The target is an ester cyclase from Hyphomicrobiales, possibly a single domain of the protein.

Target sequence: MSPTEVRDFAQRLMREVWEPYDHTALARFYHPDMIGHHRAQTLTLDDVRSRLQWDVQNFGASSYDIRDIVADEDKFAIRFIFSCSLLKAGTAFRTEVTYFYHLRDGRISAFWLLSDTDFDYRQHPE

Starting nanobody, numbered sequentially along the chain: EVQLVESGGGVVQPGGSLRLSCVASRILIEKLVIAWYRQTPGNQRDWLATINTYGGTRYADSVKGRFTVSRDNAKNTVYLQMNSLRPEDTALYYCRDMIKTYWGQGTLVTVSS

The predicted pose of the binder on its target:
Amino acid sequence: MSPTEVRDFAQRLMREVWEPYDHTALARFYHPDMIGHHRAQTLTLDDVRSRLQWDVQNFGASSYDIRDIVADEDKFAIRFIFSCSLLKAGTAFRTEVTYFYHLRDGRISAFWLLSDTDFDYRQHPE
Amino acid sequence: EVQLVESGGGVVQPGGSLRLSCVASRILIEKLVIAWYRQTPGNQRDWLATINTYGGTRYADSVKGRFTVSRDNAKNTVYLQMNSLRPEDTALYYCRDMIKTYWGQGTLVTVSS
């Protein structure tokens, strides 16, 4: 893919998967065997699906304020400010997030997630 | 069997308003996360807005400030209030349960200049 096409992919990923929390769109953007990385943990596509399913039920108002996208032919990084309310806890939450994504055959094969907080507001899904 | 039925579509001039309804059967709508999508022929359905079980709402940038999603539990209904309509808002509008991913049948909105 060209860098312009990769940038479009990144924007569509946010619009079609993450902003609506739509786990049914995952197959259009992710390989089934993709590996995610967050801290010392690896994440499968099933883990990503579970996070979206939790998010759709538990976040009140939320927003993604995209600050930067850096795109190459087979990879991109995206930096955004995520804000939400946690209706069960009655609190607001704001964090800066960076993802680094690898693409293979036009779909995500790996990602590395960095956020500026240690707190896991989703609680452990296990 | 659970069904979602959209209504309230029609023809309106640019700058006009419409309110769409999404009525649930066989389940309380307050237990659902309801989203609105729209679709033009040959394209994927575009997400517009969501209201969750706690009343929290989210909007796509393309409709923020013009569209408002709301819920009336007594009528088992979710609404999409559409203001300042533009020709590009012409589409088939769907409500969707985001938990079990059921779709309604759609209601057509035409904004003609």

All structures are predicted, and every effect reported here rests on a computed assessment of the interface rather than on a measurement.

Trial 1 introduces V33S+R58Q into the starting design, the first incumbent, and the predicted effect is strongly negative. In the incumbent, V33 of CDR1 grazes the target's V56 and Q57, while R58 of CDR2 rests against the target's Y21. The variant has no reliable placement, and the loss of nonpolar surface or of the long cationic side chain could be responsible.

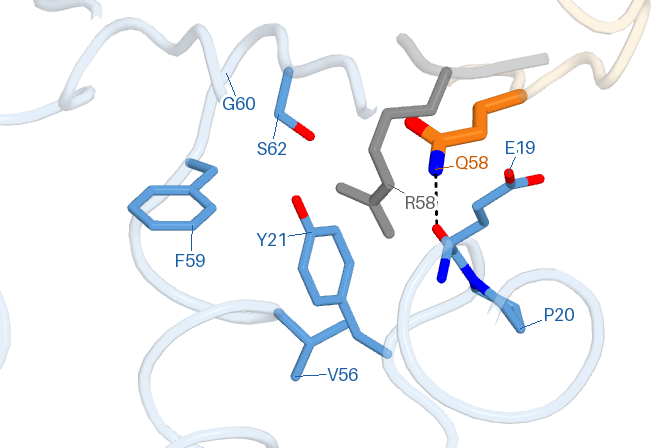
R58Q near target E19, Y21 and G60, with the old side chain gray, the new one orange and target residues blue. These views use one predicted model apiece and draw its polar contacts as dashes; the text follows the consensus of the predictions, so the two can differ.

In trial 2, V33H+M98H ranks far lower. M98 in CDR3 ordinarily lies against the target's D22 and V56. Rigid, polar imidazoles may fit poorly where aliphatic side chains flanked that valine, although the model offers no dependable complex to inspect.

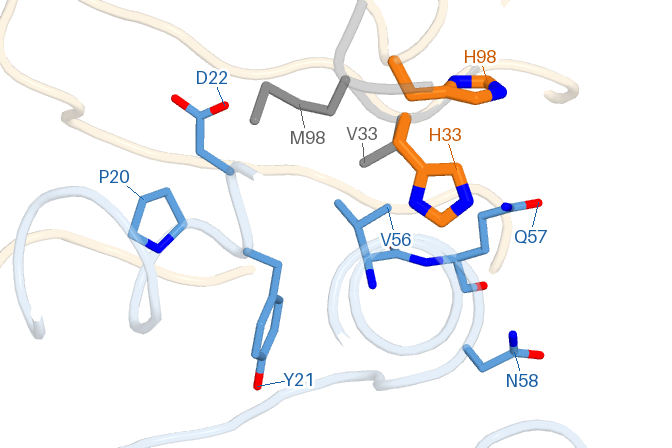
V33H+M98H laid onto the earlier pose, near target D22, V56 and Q57.

With N52Y+I99R, in trial 3, the modelled interface deteriorates sharply. The binder's N52 had hydrogen-bonded to the backbone of target F59, and its I99 had leaned on target Q57. Both replacements are bulkier, so crowding may explain why the pose becomes uncertain.

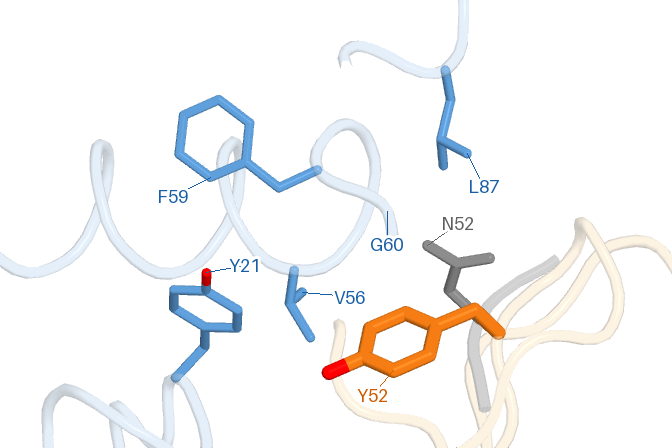
N52Y near target V56, F59 and G60.

Trial 4 tests V33I+T101G, which ranks higher and becomes the incumbent. Isoleucine, one carbon larger, turns a marginal contact with the target's V56 and Q57 into proper packing, while glycine gives up most of the contact with target T24. The binder's N52 shifts its backbone hydrogen bond from target F59 to Q57, and framework Q44 gains a bond to target E16. Binder Y54 and M98 leave target L87 and V56, respectively. Better filling at 33 and extra room at 101 are both plausible causes.

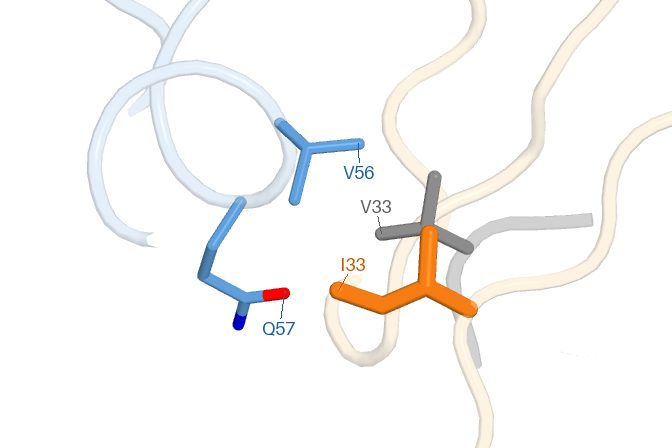
V33I beside target V56 and Q57.

Y54D, the change in trial 5, is predicted to bind more weakly. The tyrosine lay along the target's Q57 and K88 and hydrogen-bonded to the lysine. Aspartate instead touches target L87, forming no salt bridge with K88, and the hydrogen bonds from binder N52 and T53 to target Q57 and from Q44 to E16 disappear. Disruption around Q57 may account for the decline.

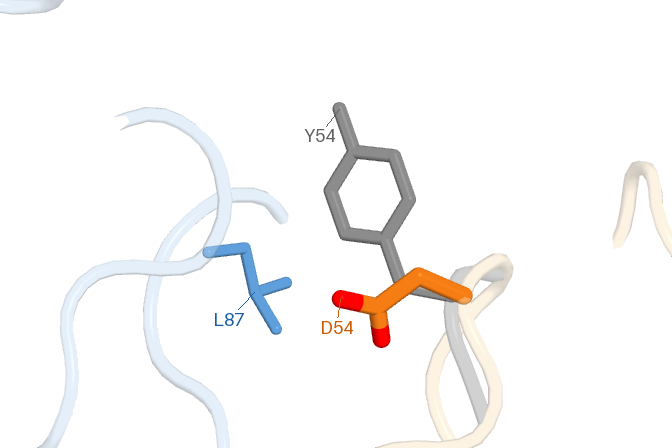
Y54D near target L87, with the old binder laid onto the new pose.

For N52R in trial 6, the predicted effect is large and negative. The asparagine sat against the target's Q57 and hydrogen-bonded to its backbone, whereas the arginine variant finds no convincing pose. This site probably needs a short polar group held close to the target's main chain.

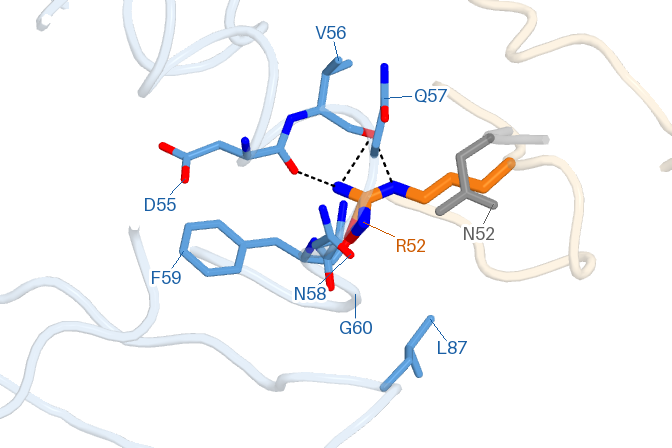
N52R near target V56, Q57 and F59.

Trial 7 makes the change R58K, and the design ranks much lower. Arginine hydrogen-bonded to the target's E19 backbone and to S62, and lay against Y21 and G60. Lysine keeps the E19 bond and Y21 contact but loses G60 and the bond to S62. Elsewhere, bonds to target V56 and H23 appear, while the binder's Q44 bond to E16 and M98 contact with P20 vanish. Charge alone is insufficient, which suggests that the flat guanidinium and its several hydrogen-bond donors matter.

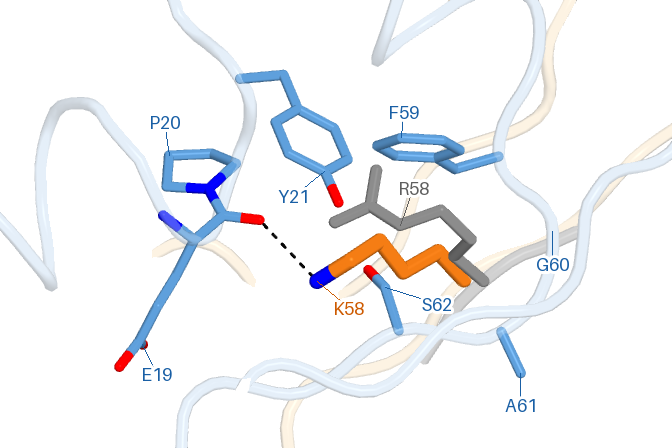
R58K near target E19, Y21, G60 and S62.

In trial 8, the modelled interface improves with Y54N+G56L+T57I, and all three changes are carried forward. Where the binder's glycine only brushed target L87, leucine settles against both L87 and G60. N54 surrenders the tyrosine's contacts with target K88, and I57 stays peripheral, near target A61. The added hydrophobic contact is an attractive explanation, but the changes are not separated.

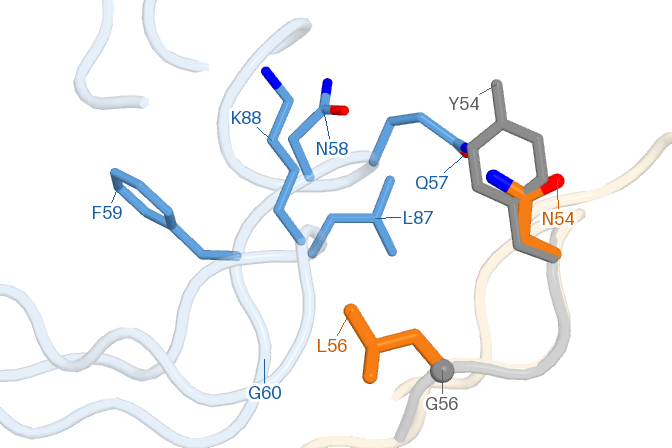
G56L and Y54N near target Q57, G60, L87 and K88.

R96K is predicted to bind more tightly in trial 9 and joins the incumbent. Both side chains form a salt bridge with the target's D22 and a hydrogen bond to T24. The new feature is a backbone hydrogen bond from binder M98 to target H23. The slimmer lysine may let CDR3 sit closer, although that bond also appeared with R58K and cannot ensure a gain by itself.

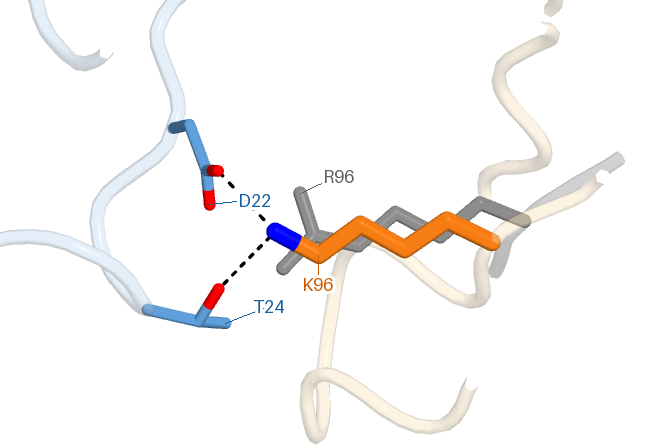
R96K beside target D22 and T24.

Trial 10 combines T53I+G101S, with a strongly negative predicted effect. Isoleucine retains the backbone hydrogen bond to target Q57 but lacks the hydroxyl that bonded to the same residue. S101 actually gains packing and a hydrogen bond with target T24. The lost hydroxyl or the loss of glycine's flexibility may outweigh this, but the contacts hardly explain so large a drop.

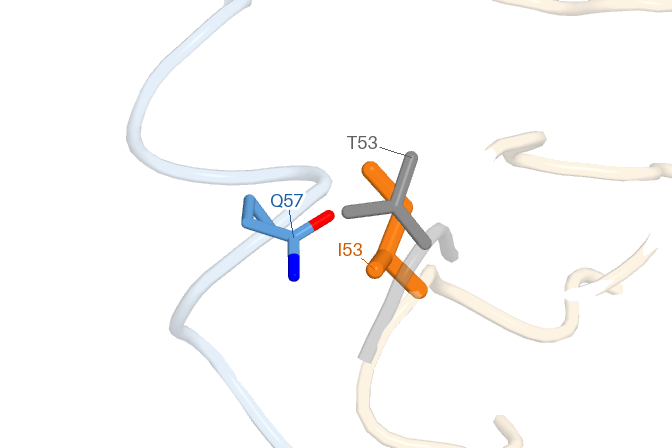
T53I beside target Q57.

The modelled interface deteriorates greatly in trial 11, on introducing T53S+M98E+I99N, and no trustworthy pose remains. Binder T53 had bonded to target Q57, M98 had covered target P20 and D22, and both M98 and I99 had made backbone hydrogen bonds with target H23. Glutamate at 98 is a likely culprit because it would bring negative charge next to D22.

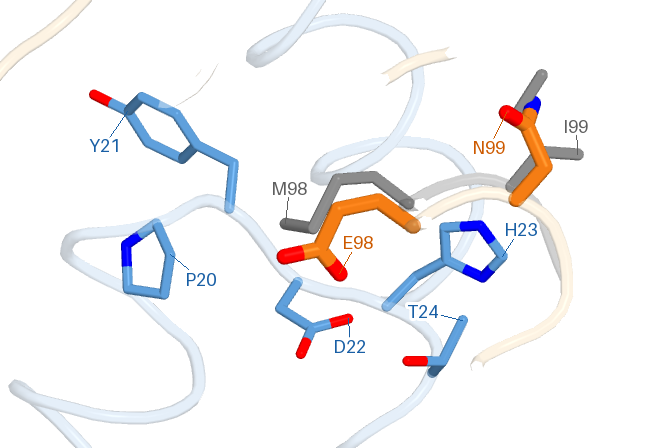
M98E and I99N near target P20, D22 and H23.

Trial 12, N52Q+K96N+K100L, ranks far below the incumbent, with no well-defined complex. Glutamine lengthens the side chain that bonded to the backbone of target V56 and Q57, and N96 cannot form the salt bridge with target D22. Either could be costly, whereas the binder's K100 had only skimmed target T24.

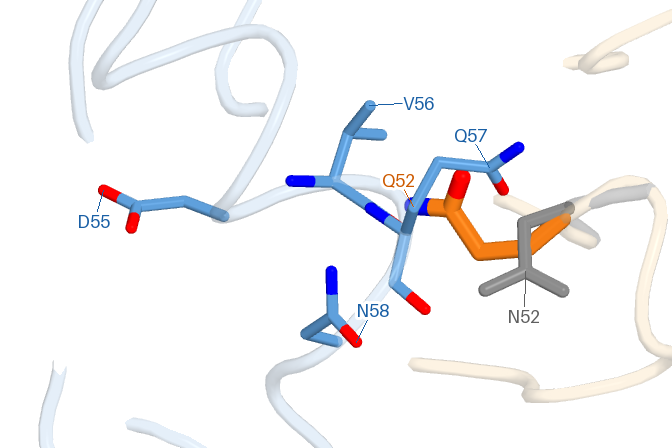
N52Q laid onto the earlier pose, near target V56 and Q57.

R58P, in trial 13, is predicted to bind much more weakly and cannot be placed with confidence. Proline cannot reproduce the arginine's hydrogen bond to the target's E19 backbone or its reach across Y21 and G60, and it may also distort the binder's strand.

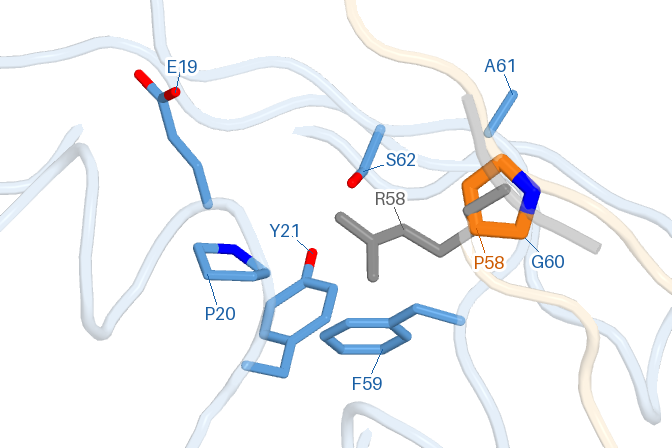
R58P near target E19, Y21 and G60.

In trial 14, L56E has an essentially neutral predicted effect, and leucine stays. Glutamate loses the contact with target G60 but still meets L87, presumably through its methylene groups. A fully hydrophobic side chain therefore seems unnecessary here.

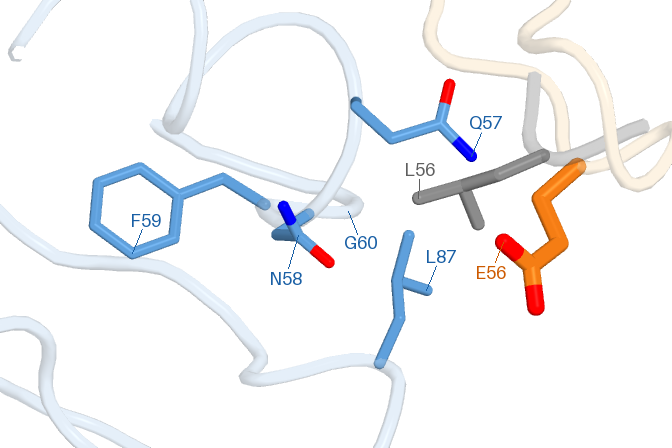
L56E near target G60 and L87.

Trial 15 applies E30K+I33V+K96R, and the design ranks lower. Binder position 30 has no persistent target contact with either charge. Valine loosens the fit against target V56 and Q57, and arginine keeps its bonds to target D22 and T24 while the backbone bond from binder M98 to H23 is lost. The two reversions, which undo earlier gains in contact, probably explain the result.

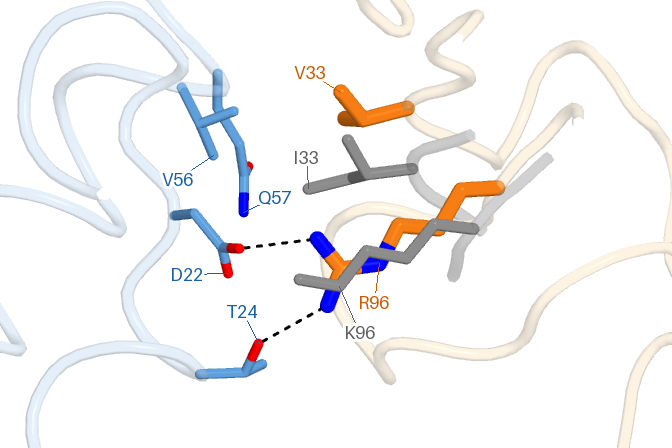
K96R and I33V near target D22, T24, V56 and Q57.

With I99N alone, in trial 16, the ranking is about level and the incumbent stands. The hydrogen bond to target H23 uses the binder's backbone and survives the change. This points toward M98E or T53S as the source of the loss in trial 11.

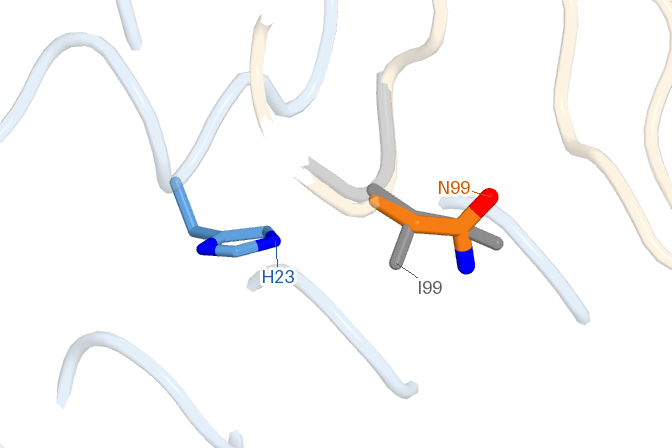
I99N beside target H23.

G101M in trial 17 makes the modelled interface deteriorate severely, leaving the pose unresolved. Glycine lay just at the edge of target T24, where methionine may lack room or may alter the shape of CDR3. The outcome fits the earlier results with threonine and serine, though those involved other changes.

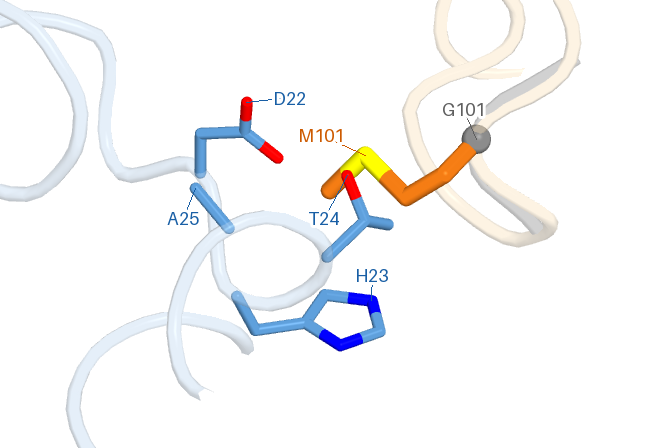
G101M laid onto the earlier pose, near target D22, H23 and T24.

Trial 18 tests I99H, which is predicted to bind about as tightly as the incumbent and is not retained. Histidine preserves the backbone hydrogen bond to target H23, again suggesting that the side chain at 99 matters little in this pose.

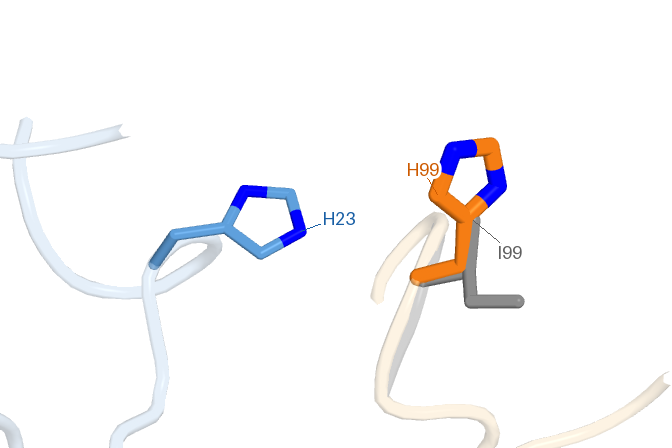
I99H beside target H23.

The best design overall is that of trial 9, carrying V33I+Y54N+G56L+T57I+R96K+T101G. It ranks far above the starting design, and its interface is predicted with confidence.

Final sequence: EVQLVESGGGVVQPGGSLRLSCVASRILIEKLIIAWYRQTPGNQRDWLATINTNGLIRYADSVKGRFTVSRDNAKNTVYLQMNSLRPEDTALYYCKDMIKGYWGQGTLVTVSS

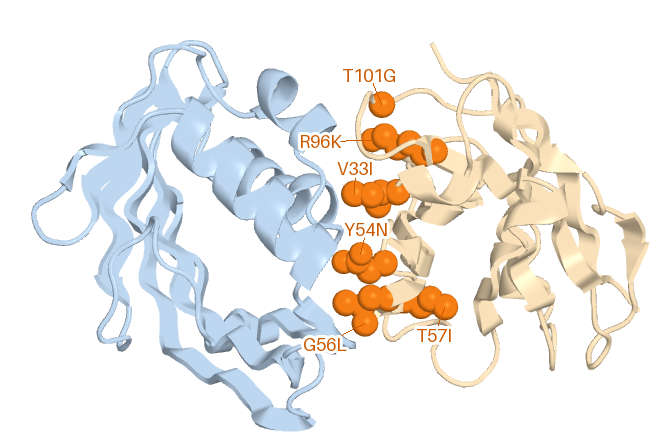
The final complex, with the target pale blue, the binder pale orange and the side chains that differ from the start as orange spheres.

The predictions favor a binder that grips two stretches of the target, E19 to T24 and V56 to G60, with much of the hydrogen bonding directed at the backbone. For the first stretch, they favor arginine at binder position 58 against E19 and Y21, lysine at 96 paired with D22 and T24, methionine at 98 over P20 and D22, and glycine at 101. Framework W47, which was never varied, covers E19 and P20. For the second, they favor isoleucine at binder position 33 against V56 and Q57, with the short polar side chains of N52 and T53 bonding to the target there. Binder position 56 reaches target L87 with either leucine or glutamate, and 99 accepts isoleucine, asparagine or histidine.

The predictions disfavor replacing the binder's R58, even with lysine, enlarging N52, and placing aspartate at 54 or a long side chain at 101. On the weaker evidence of combined changes, they also argue against polar residues at 33 or 98, losing the hydroxyl at 53, and removing the positive charge at 96.